Client: The target is bacteriophage lambda head decoration protein D: MNIPGLTVAKTAEGEVKPRVIVCHGGEDGLAKQAIDGSALLIGVSTIVGGGDGEVFDVIRSGLAPVFYSETIAIGDPITANADGRAKKAMSGDFIIGYAEVVGDADELGTIWIAPSKQA

My starting antibody Fv is: VH: QVQLVQSGAEVKKPGASVKVSCKASGYTSKIYINNWVRQAPGQGLEWMGELFNANGFAYYDEKFQGRVTMTRDTSISTAYMELSRLRSDDTAVYYCARPKQGGGPSLAYWGQGTTVTVSS VL: DIQMTQSPSFLSASVGDRVTITCRASQSIETILAWYQQKPEKAPKRLIYKASNLQSGVPSRFSGSGSGTEFTLTISSLQPEDFATYYCQQSYESPITFGQGTKLEIK

Co-folded model of the target and the binder:
Amino acid sequence: MNIPGLTVAKTAEGEVKPRVIVCHGGEDGLAKQAIDGSALLIGVSTIVGGGDGEVFDVIRSGLAPVFYSETIAIGDPITANADGRAKKAMSGDFIIGYAEVVGDADELGTIWIAPSKQA
Amino acid sequence: QVQLVQSGAEVKKPGASVKVSCKASGYTSKIYINNWVRQAPGQGLEWMGELFNANGFAYYDEKFQGRVTMTRDTSISTAYMELSRLRSDDTAVYYCARPKQGGGPSLAYWGQGTTVTVSS
Amino acid sequence: DIQMTQSPSFLSASVGDRVTITCRASQSIETILAWYQQKPEKAPKRLIYKASNLQSGVPSRFSGSGSGTEFTLTISSLQPEDFATYYCQQSYESPITFGQGTKLEIK
């Protein structure tokens, strides 16, 4: 049985591009495009994205399509690059989850959302 | 070798609904995004929406919002598109199409198309 | 919505000619653009993805270039089987949009 992943509405703080990793904004209910793994990562934006101040959808659990920023292998721990795209996490990064498919830079991949911190 | 095989041609009256199926074979990944694209006679290609099979979420062009429903049955590798409240200008060939895994989001694989004719 | 505009809409050419079709996006789509060939009564066939990557099985006379908002499909030496309609397509964001098409006919 496929259970739909949790998708929640957030208000964009700045532009959130389609299919990128998202973190909390500065106020309750806000979310913004992530730029690195220095803070908790909360999900992935959809193909729609979100304009500044607009309500947009964030995928919070399950599998999510996401743009890759580099070559990623299945099982790699995933964090955000400067553009909010998936990259392999380094020690000390917050991670959004793990890669479910192999892919190259600027291709659409899939991650399993399982937030944690890379040791 | 991936193949997408669609259900057969349909003739419908205005106000009815149509449900088109798209069955995949040879597709090695169980993670896919199924797209539906239509083409009216003599016209260009028109994207209708996509469904990510893993979570079942669909995103539709606003032109079809409220009239289109995209679903799937993962146990038989089949995607579905249902269009309701049909009008004569819904007469078109309806294609299912999917990206190649690892090859970006554009549409590598296409079904043969399903002709839907809406007439009085 | 990102509008995709192809030029020309109609092109008449001879076998052996070099043919160029352009596609302009109303805003940047980076390199997330594909080119399709469609023959009458057939489904579209992807020729190029990621602006410049040739689909496996597509002859090397086809090539694509561009990024951002301007893109080009080139056929270096036109063959009889290349007479078809060509579409560009962005898949960067919803709604996914196609160019209006370029019909390539025998002169």
């Amino acid at each position: 049985m496929n259970i739909p992943g949790l998708t929640v509405a957030k208000t964009a703080e700045g532009e959130v591009k389609p299919r990128v990793i998202v973190c909390h904004g500065g106020e309750d209910g806000l979310a913004k495009q992530a730029i690195d793994g220095s803070a908790l990562l909360i999900g992935v934006s959809t193909i729609v994205g979100g304009g500044d101040g607009e309500v947009f959808d964030v995928i919070r659990s399950g599998l999510a399509p996401v743009f890759y920023s580099e070559t990623i292998a299945i099982g790699d721990p995933i964090t955000a690059n400067a553009d909010g795209r998936a990259k392999k996490a380094m020690s000390g990064d917050f991670i959004i989850g793990y890669a479910e498919v192999v892919g190259d830079a600027d291709e659409l991949g899939t991650i399993w959302i399982a937030p944690s911190k890379q040791a | 070798q991936v193949q997408l095989v669609q259900s057969g041609a349909e003739v419908k009256k205005p106000g009815a609904s149509v449900k088109v199926s798209c069955k995949a074979s040879g597709y090695t990944s169980k993670i896919y995004i199924n797209n539906w694209v239509r083409q009216a006679p003599g016209q260009g290609l028109e994207w209708m929406g996509e469904l990510f099979n893993a979570n079942g979420f669909a995103y539709y062009d606003e032109k079809f919002q409220g009239r289109v429903t995209m679903t799937r049955d993962t146990s038989i590798s089949t995607a579905y598109m249902e269009l309701s409240r049909l009008r004569s200008d819904d007469t078109a060939v309806y294609y299912c199409a999917r990206p190649k895994q690892g090859g970006g989001p554009s549409l590598a694989y296409w079904g043969q198309g399903t002709t839907v004719t809406v007439s009085s | 919505d990102i509008q995709m505009t192809q030029s020309p809409s109609f092109l008449s050419a001879s076998v052996g000619d070099r043919v160029t079709i352009t596609c302009r996006a109303s805003q940047s789509i980076e390199t997330i653009l594909a080119w399709y060939q469609q023959k009458p009564e057939k489904a579209p066939k992807r020729l190029i993805y990621k602006a410049s990557n040739l689909q496996s099985g597509v002859p090397s006379r086809f090539s694509g270039s561009g990024s951002g908002t301007e893109f080009t499909l080139t056929i270096s030496s036109l063959q009889p089987e290349d007479f078809a309609t060509y579409y560009c397509q962005q898949s960067y964001e919803s709604p996914i949009t196609f160019g209006q098409g370029t019909k390539l006919e025998i002169k």

How does it sit?

Consultant: All structures and binding outcomes here are computed, not measured in a lab. H: and L: mark heavy and light chain residues, numbered sequentially along each chain; unprefixed residues are the target's.

H:Ile31, H:Ile33 and H:Phe52 cover the strand carrying Leu63 and Pro65, with L:Ile32 against Phe67. H:Tyr59 and CDR-L3 meet the Ile47 loop. Salt bridges join H:Glu50 to Arg19, L:Glu30 to Arg85 and L:Lys50 to Glu107. Each trial is compared with its parent, the best design so far.

Client: What does H:Lys30 to Thr do to complex formation?

Consultant: Complex formation is predicted to be favoured, and the mutation is carried forward. Neither side chain at this CDR-H1 position touches the target consistently, so the contacts don't explain the gain.

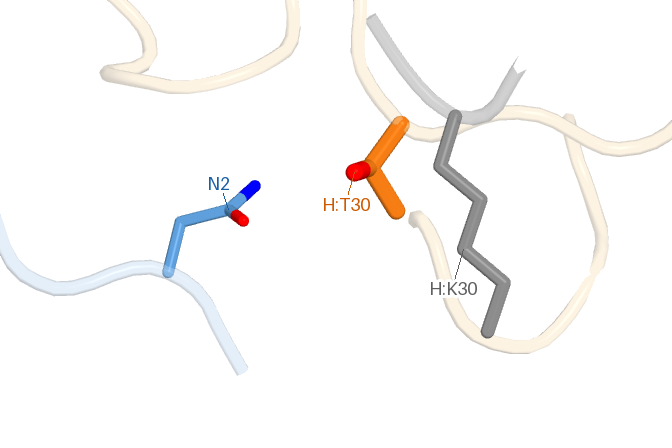
H:Lys30 to Thr near Asn2, with the old side chain gray, the new one orange and the target blue. Here and below, any dashes link polar atoms that lie close in one sampled model; a bond that most other predictions lack is treated as absent in the text.

Client: Is L:Ser94 to Gly a stronger binder, a weaker one or no change?

Consultant: A stronger binder by prediction, and the new parent. This CDR-L3 serine rests against Ile47 and Val48. Glycine gives up that packing but keeps the backbone hydrogen bond to Ile47, while H:Ile31 gains contact with Glu100. The two backbones may pair more comfortably without a side chain.

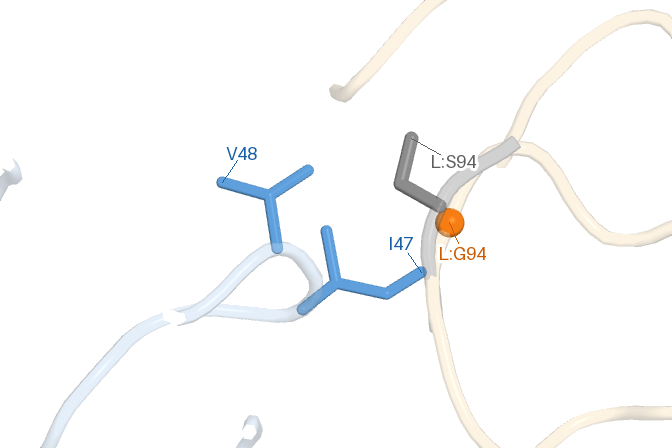
L:Ser94 to Gly beside Ile47 and Val48.

Client: How does L:Gly94 to Leu look for binding?

Consultant: Very poor; predicted binding deteriorates sharply, so glycine stays. The parent bonds to the Ile47 backbone here, but the leucine variant cannot be placed reliably, leaving its contacts unknown. Crowding is a plausible cause, since glycine also outperforms serine.

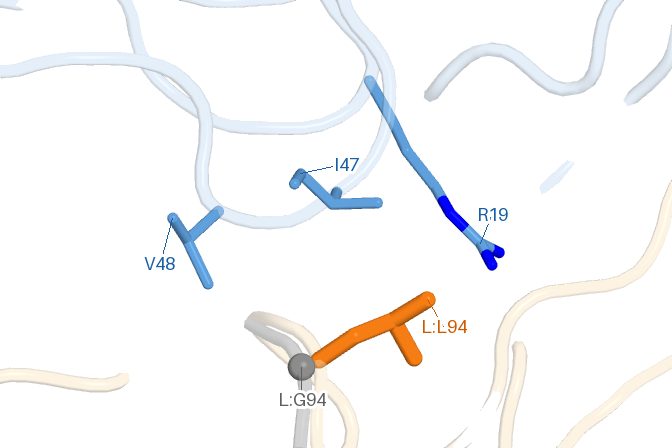
L:Gly94 to Leu with Arg19, Ile47 and Val48.

Client: Following L:Ile32 to Glu, how does the binder compare with the parent?

Consultant: It is predicted to bind far worse. Isoleucine in CDR-L1 lies against Phe67, whereas glutamate only grazes Phe67 and Arg85. Although H:Phe52 gains Ala64, H:Pro105 loses Leu108, L:Glu30 its bridge to Arg85, and L:Lys50 its bond to Ala105. A carboxylate probably makes a poor cover for an aromatic ring, unsettling the neighbours too.

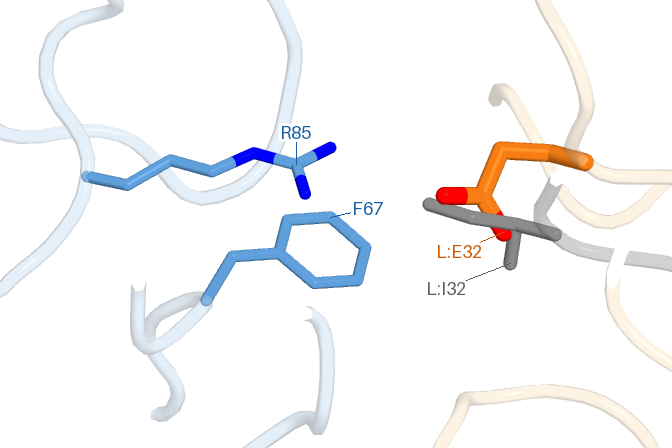
L:Ile32 to Glu beside Phe67 and Arg85.

Client: Should I prioritize H:Asn53 to Ala?

Consultant: No particular reason; predicted binding is about the same, and the parent stays. Neither residue at this CDR-H2 position has a lasting target contact. H:Ile31 loses its contact with Glu100, at no evident cost.

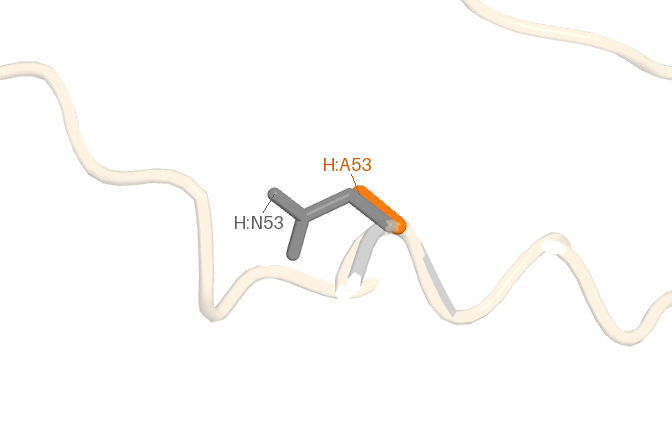
H:Asn53 to Ala, with no target residue close enough to draw.

Client: What do you predict for H:Gly103 to Asp?

Consultant: Complex formation is predicted to be strongly disfavoured. This CDR-H3 glycine brushes Glu107 and Leu108, while aspartate holds no steady contact. CDR-H2 gains contacts with Leu63 and Ala64, but H:Ile31 loses Glu100 and Val101, and L:Glu30 loses a bridge to Lys17. The loop may need glycine's small size or backbone freedom, and repulsion from Glu107 could add to the cost.

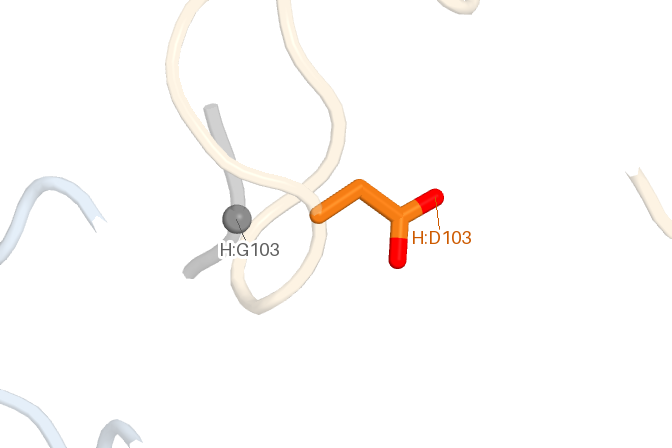
H:Gly103 to Asp, with the old binder laid onto the new pose and no target residue near enough to draw.

Client: Where does H:Ile31 to Lys fall: stronger, weaker or unchanged?

Consultant: A weaker binder, as modelled. Both residues reach from CDR-H1 to Leu63, Glu100, Val101 and Thr110, and lysine adds a salt bridge to Glu100, while H:Ala54 loses Leu63. The bridge perhaps fails to repay the cost of drawing a charge out of water into a partly hydrophobic patch.

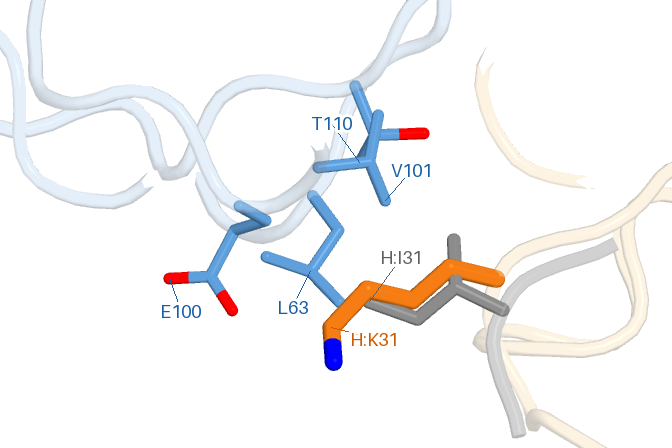
H:Ile31 to Lys among Leu63, Glu100, Val101 and Thr110.

Client: How does H:Asn55 to Tyr look?

Consultant: Poor; binding is expected to deteriorate. The CDR-H2 asparagine scarcely reaches Leu63. Tyrosine lies against Pro4, Gly62 and Leu63 and hydrogen bonds to the Leu63 backbone, and H:Gln101 picks up Val101. These contacts don't account for the decline; touching more of the target need not improve a design.

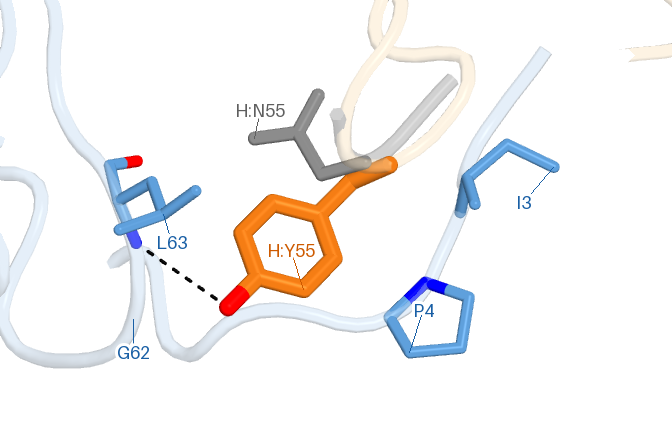
H:Asn55 to Tyr with Ile3, Pro4, Gly62 and Leu63.

Client: How does L:Lys50 to Gln compare with the parent?

Consultant: It is predicted to bind worse. The CDR-L2 lysine bonds to the Ala105 backbone, lies along Asp106 and Glu107, and forms a salt bridge with Glu107. Glutamine offers only a hydrogen bond to the Asp106 backbone. This acidic stretch appears to prefer a positive partner.

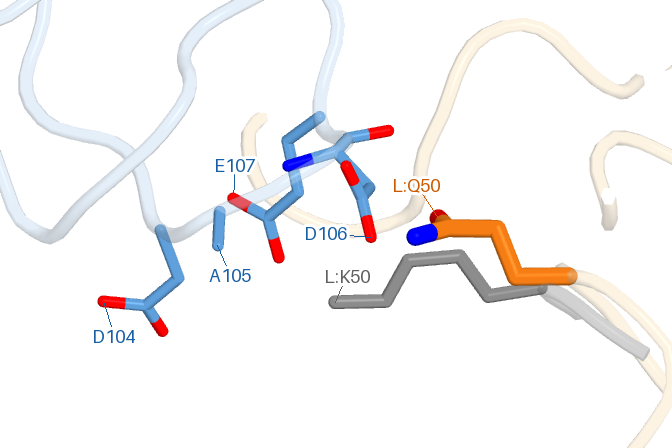
L:Lys50 to Gln facing Asp104, Ala105, Asp106 and Glu107.

Client: Is L:Glu93 to Met worth prioritizing?

Consultant: Not especially; computed binding is essentially unchanged, so glutamate stays. Both CDR-L3 side chains rest on Pro18, and H:Gln101 gains Val101 in the variant. The negative charge seems dispensable here.

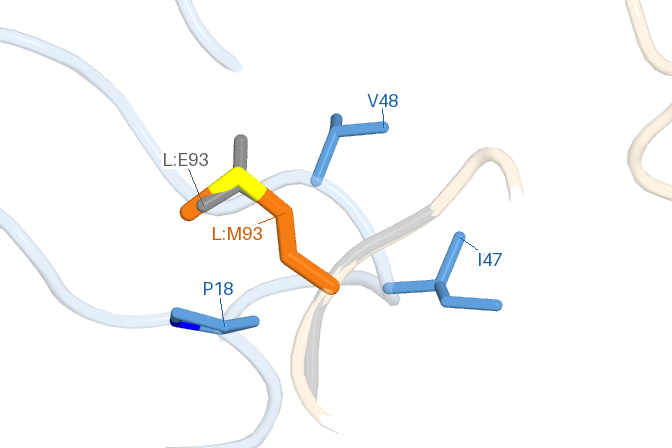
L:Glu93 to Met near Pro18, Ile47 and Val48.

Client: How would L:Ile96 to Trp affect complex formation?

Consultant: It is predicted to be disfavoured. Isoleucine and tryptophan both meet Ile47 from CDR-L3, so the contacts alone give no explanation. The broad double ring may fit awkwardly while finding no new partner.

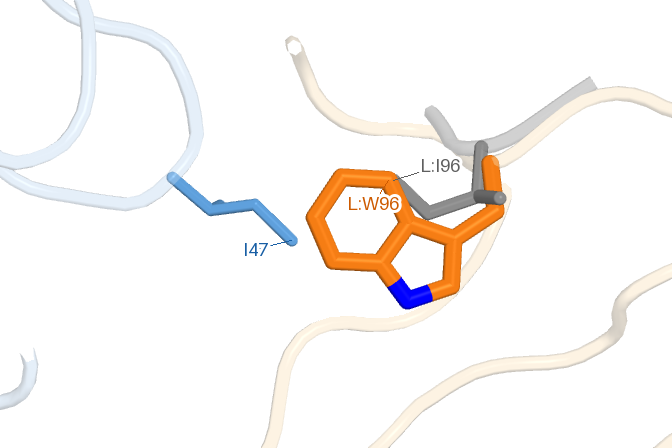
L:Ile96 to Trp beside Ile47.

Client: Stronger, weaker or no change for L:Tyr92 to Lys?

Consultant: Weaker, by prediction. This CDR-L3 tyrosine sits against Pro18, whereas lysine only skims Pro18 and Phe67. Aromatic rings pair well with proline, and losing that fit probably outweighs the contact H:Gln101 gains with Val101.

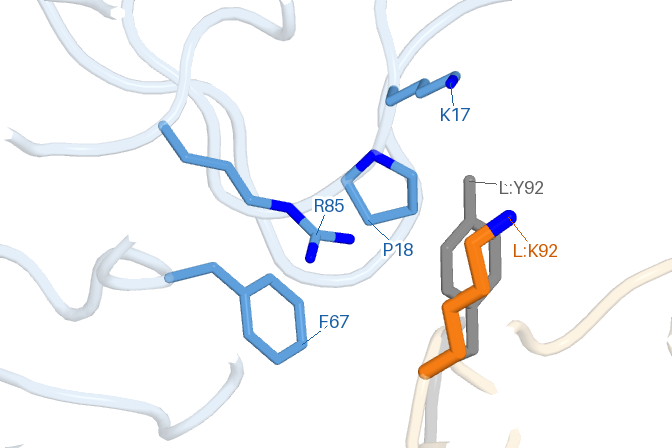
L:Tyr92 to Lys with Lys17, Pro18, Phe67 and Arg85.

Client: How does L:Ile96 to Tyr look for binding?

Consultant: Promising: predicted binding improves, and this becomes the parent. Tyrosine keeps the packing against Ile47 and adds a hydrogen bond to Arg19, while L:Glu93 gains Val48. Since tryptophan fares poorly, the benefit likely comes from a slimmer ring with a well-placed hydroxyl, rather than from bulk.

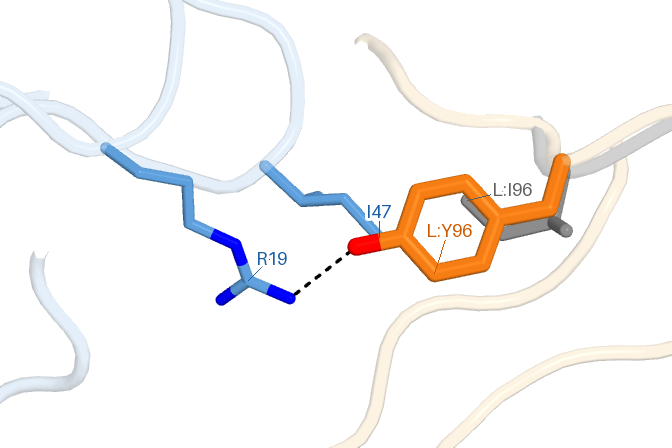
L:Ile96 to Tyr with Arg19 and Ile47.

Client: Following H:Gly103 to His, how does the binder compare?

Consultant: It is expected to bind far worse than the parent. Glycine lightly touches Glu107 and Leu108; histidine grazes only Glu107. Neighbouring H:Gly104 loses its backbone hydrogen bond with Leu108, H:Ile31 loses Glu100 and H:Phe57 loses Pro4, although H:Gln101 gains Val101. With aspartate also costly, the likely problem is fitting a side chain into this loop at all.

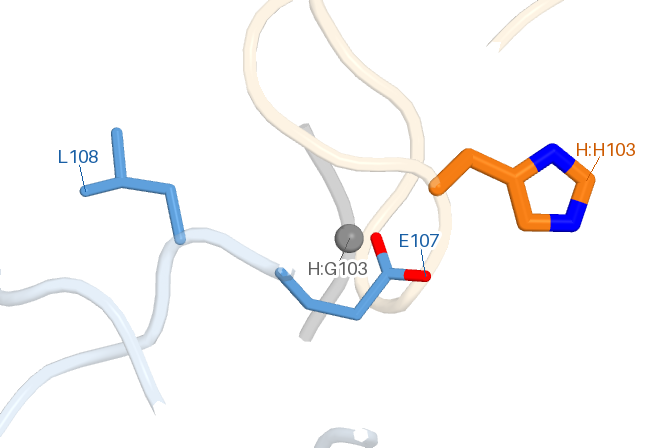
H:Gly103 to His near Glu107 and Leu108.

Client: Should I prioritize L:Glu93 to Tyr?

Consultant: No particular reason; modelled binding is comparable, and the parent stands. Glutamate touches Pro18 and Val48. Tyrosine keeps Pro18 and hydrogen bonds to Glu15 and Lys17, and L:Tyr92 gains Phe67. However, L:Glu30 loses its bridge to Lys17 and H:Phe57 loses Pro4, so gains and losses may cancel.

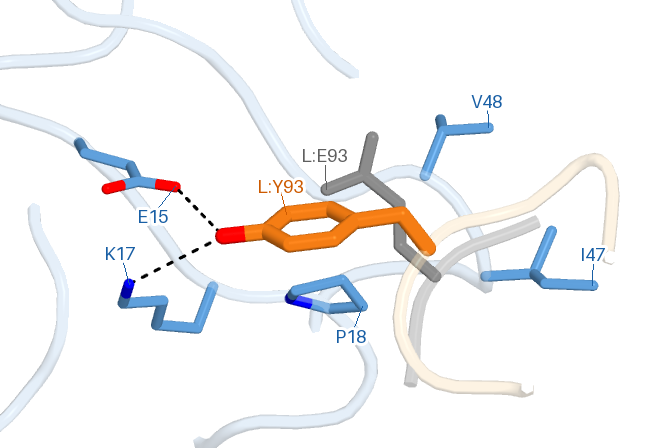
L:Glu93 to Tyr with Glu15, Lys17, Pro18, Ile47 and Val48.

Client: Which design comes out best overall?

Consultant: The one combining H:Lys30 to Thr, L:Ser94 to Gly and L:Ile96 to Tyr. It is predicted to bind far better than the start, with a confidently modelled interface. Its sequence is: VH: QVQLVQSGAEVKKPGASVKVSCKASGYTSTIYINNWVRQAPGQGLEWMGELFNANGFAYYDEKFQGRVTMTRDTSISTAYMELSRLRSDDTAVYYCARPKQGGGPSLAYWGQGTTVTVSS VL: DIQMTQSPSFLSASVGDRVTITCRASQSIETILAWYQQKPEKAPKRLIYKASNLQSGVPSRFSGSGSGTEFTLTISSLQPEDFATYYCQQSYEGPYTFGQGTKLEIK

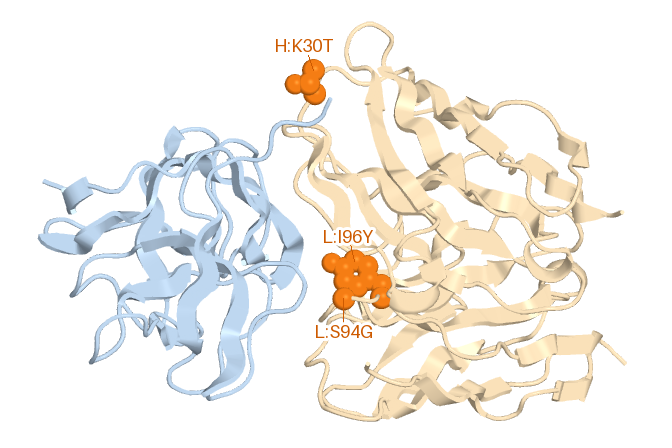
The whole final complex, with the target pale blue, the binder pale orange and the side chains that differ from the start as orange spheres.

Client: What does this target want from a binder?

Consultant: The predictions favour hydrophobic cover for its strands: H:Ile31, H:Ile33 and H:Phe52 over Leu63 and Pro65, and L:Ile32 and H:Pro105 at Phe67. Aromatics meet its loops, with L:Tyr92 on Pro18, H:Tyr59 on Ile47 and Val48, and L:Tyr96 reaching both Ile47 and Arg19. Opposite charges pair L:Lys50 with Glu107, H:Glu50 with Arg19, and L:Glu30 with Lys17 and Arg85. For positions never mutated, this rests on modelled contacts alone.

They also favour glycine at L:94 and H:103, at or beside backbone pairings with the target, and threonine over lysine at H:30. H:53 and L:93 tolerate the substitutions tried. They argue against lysine at H:31 or L:92, glutamate at L:32, removing the charge at L:50, tryptophan at L:96, tyrosine at H:55, and added bulk at either glycine.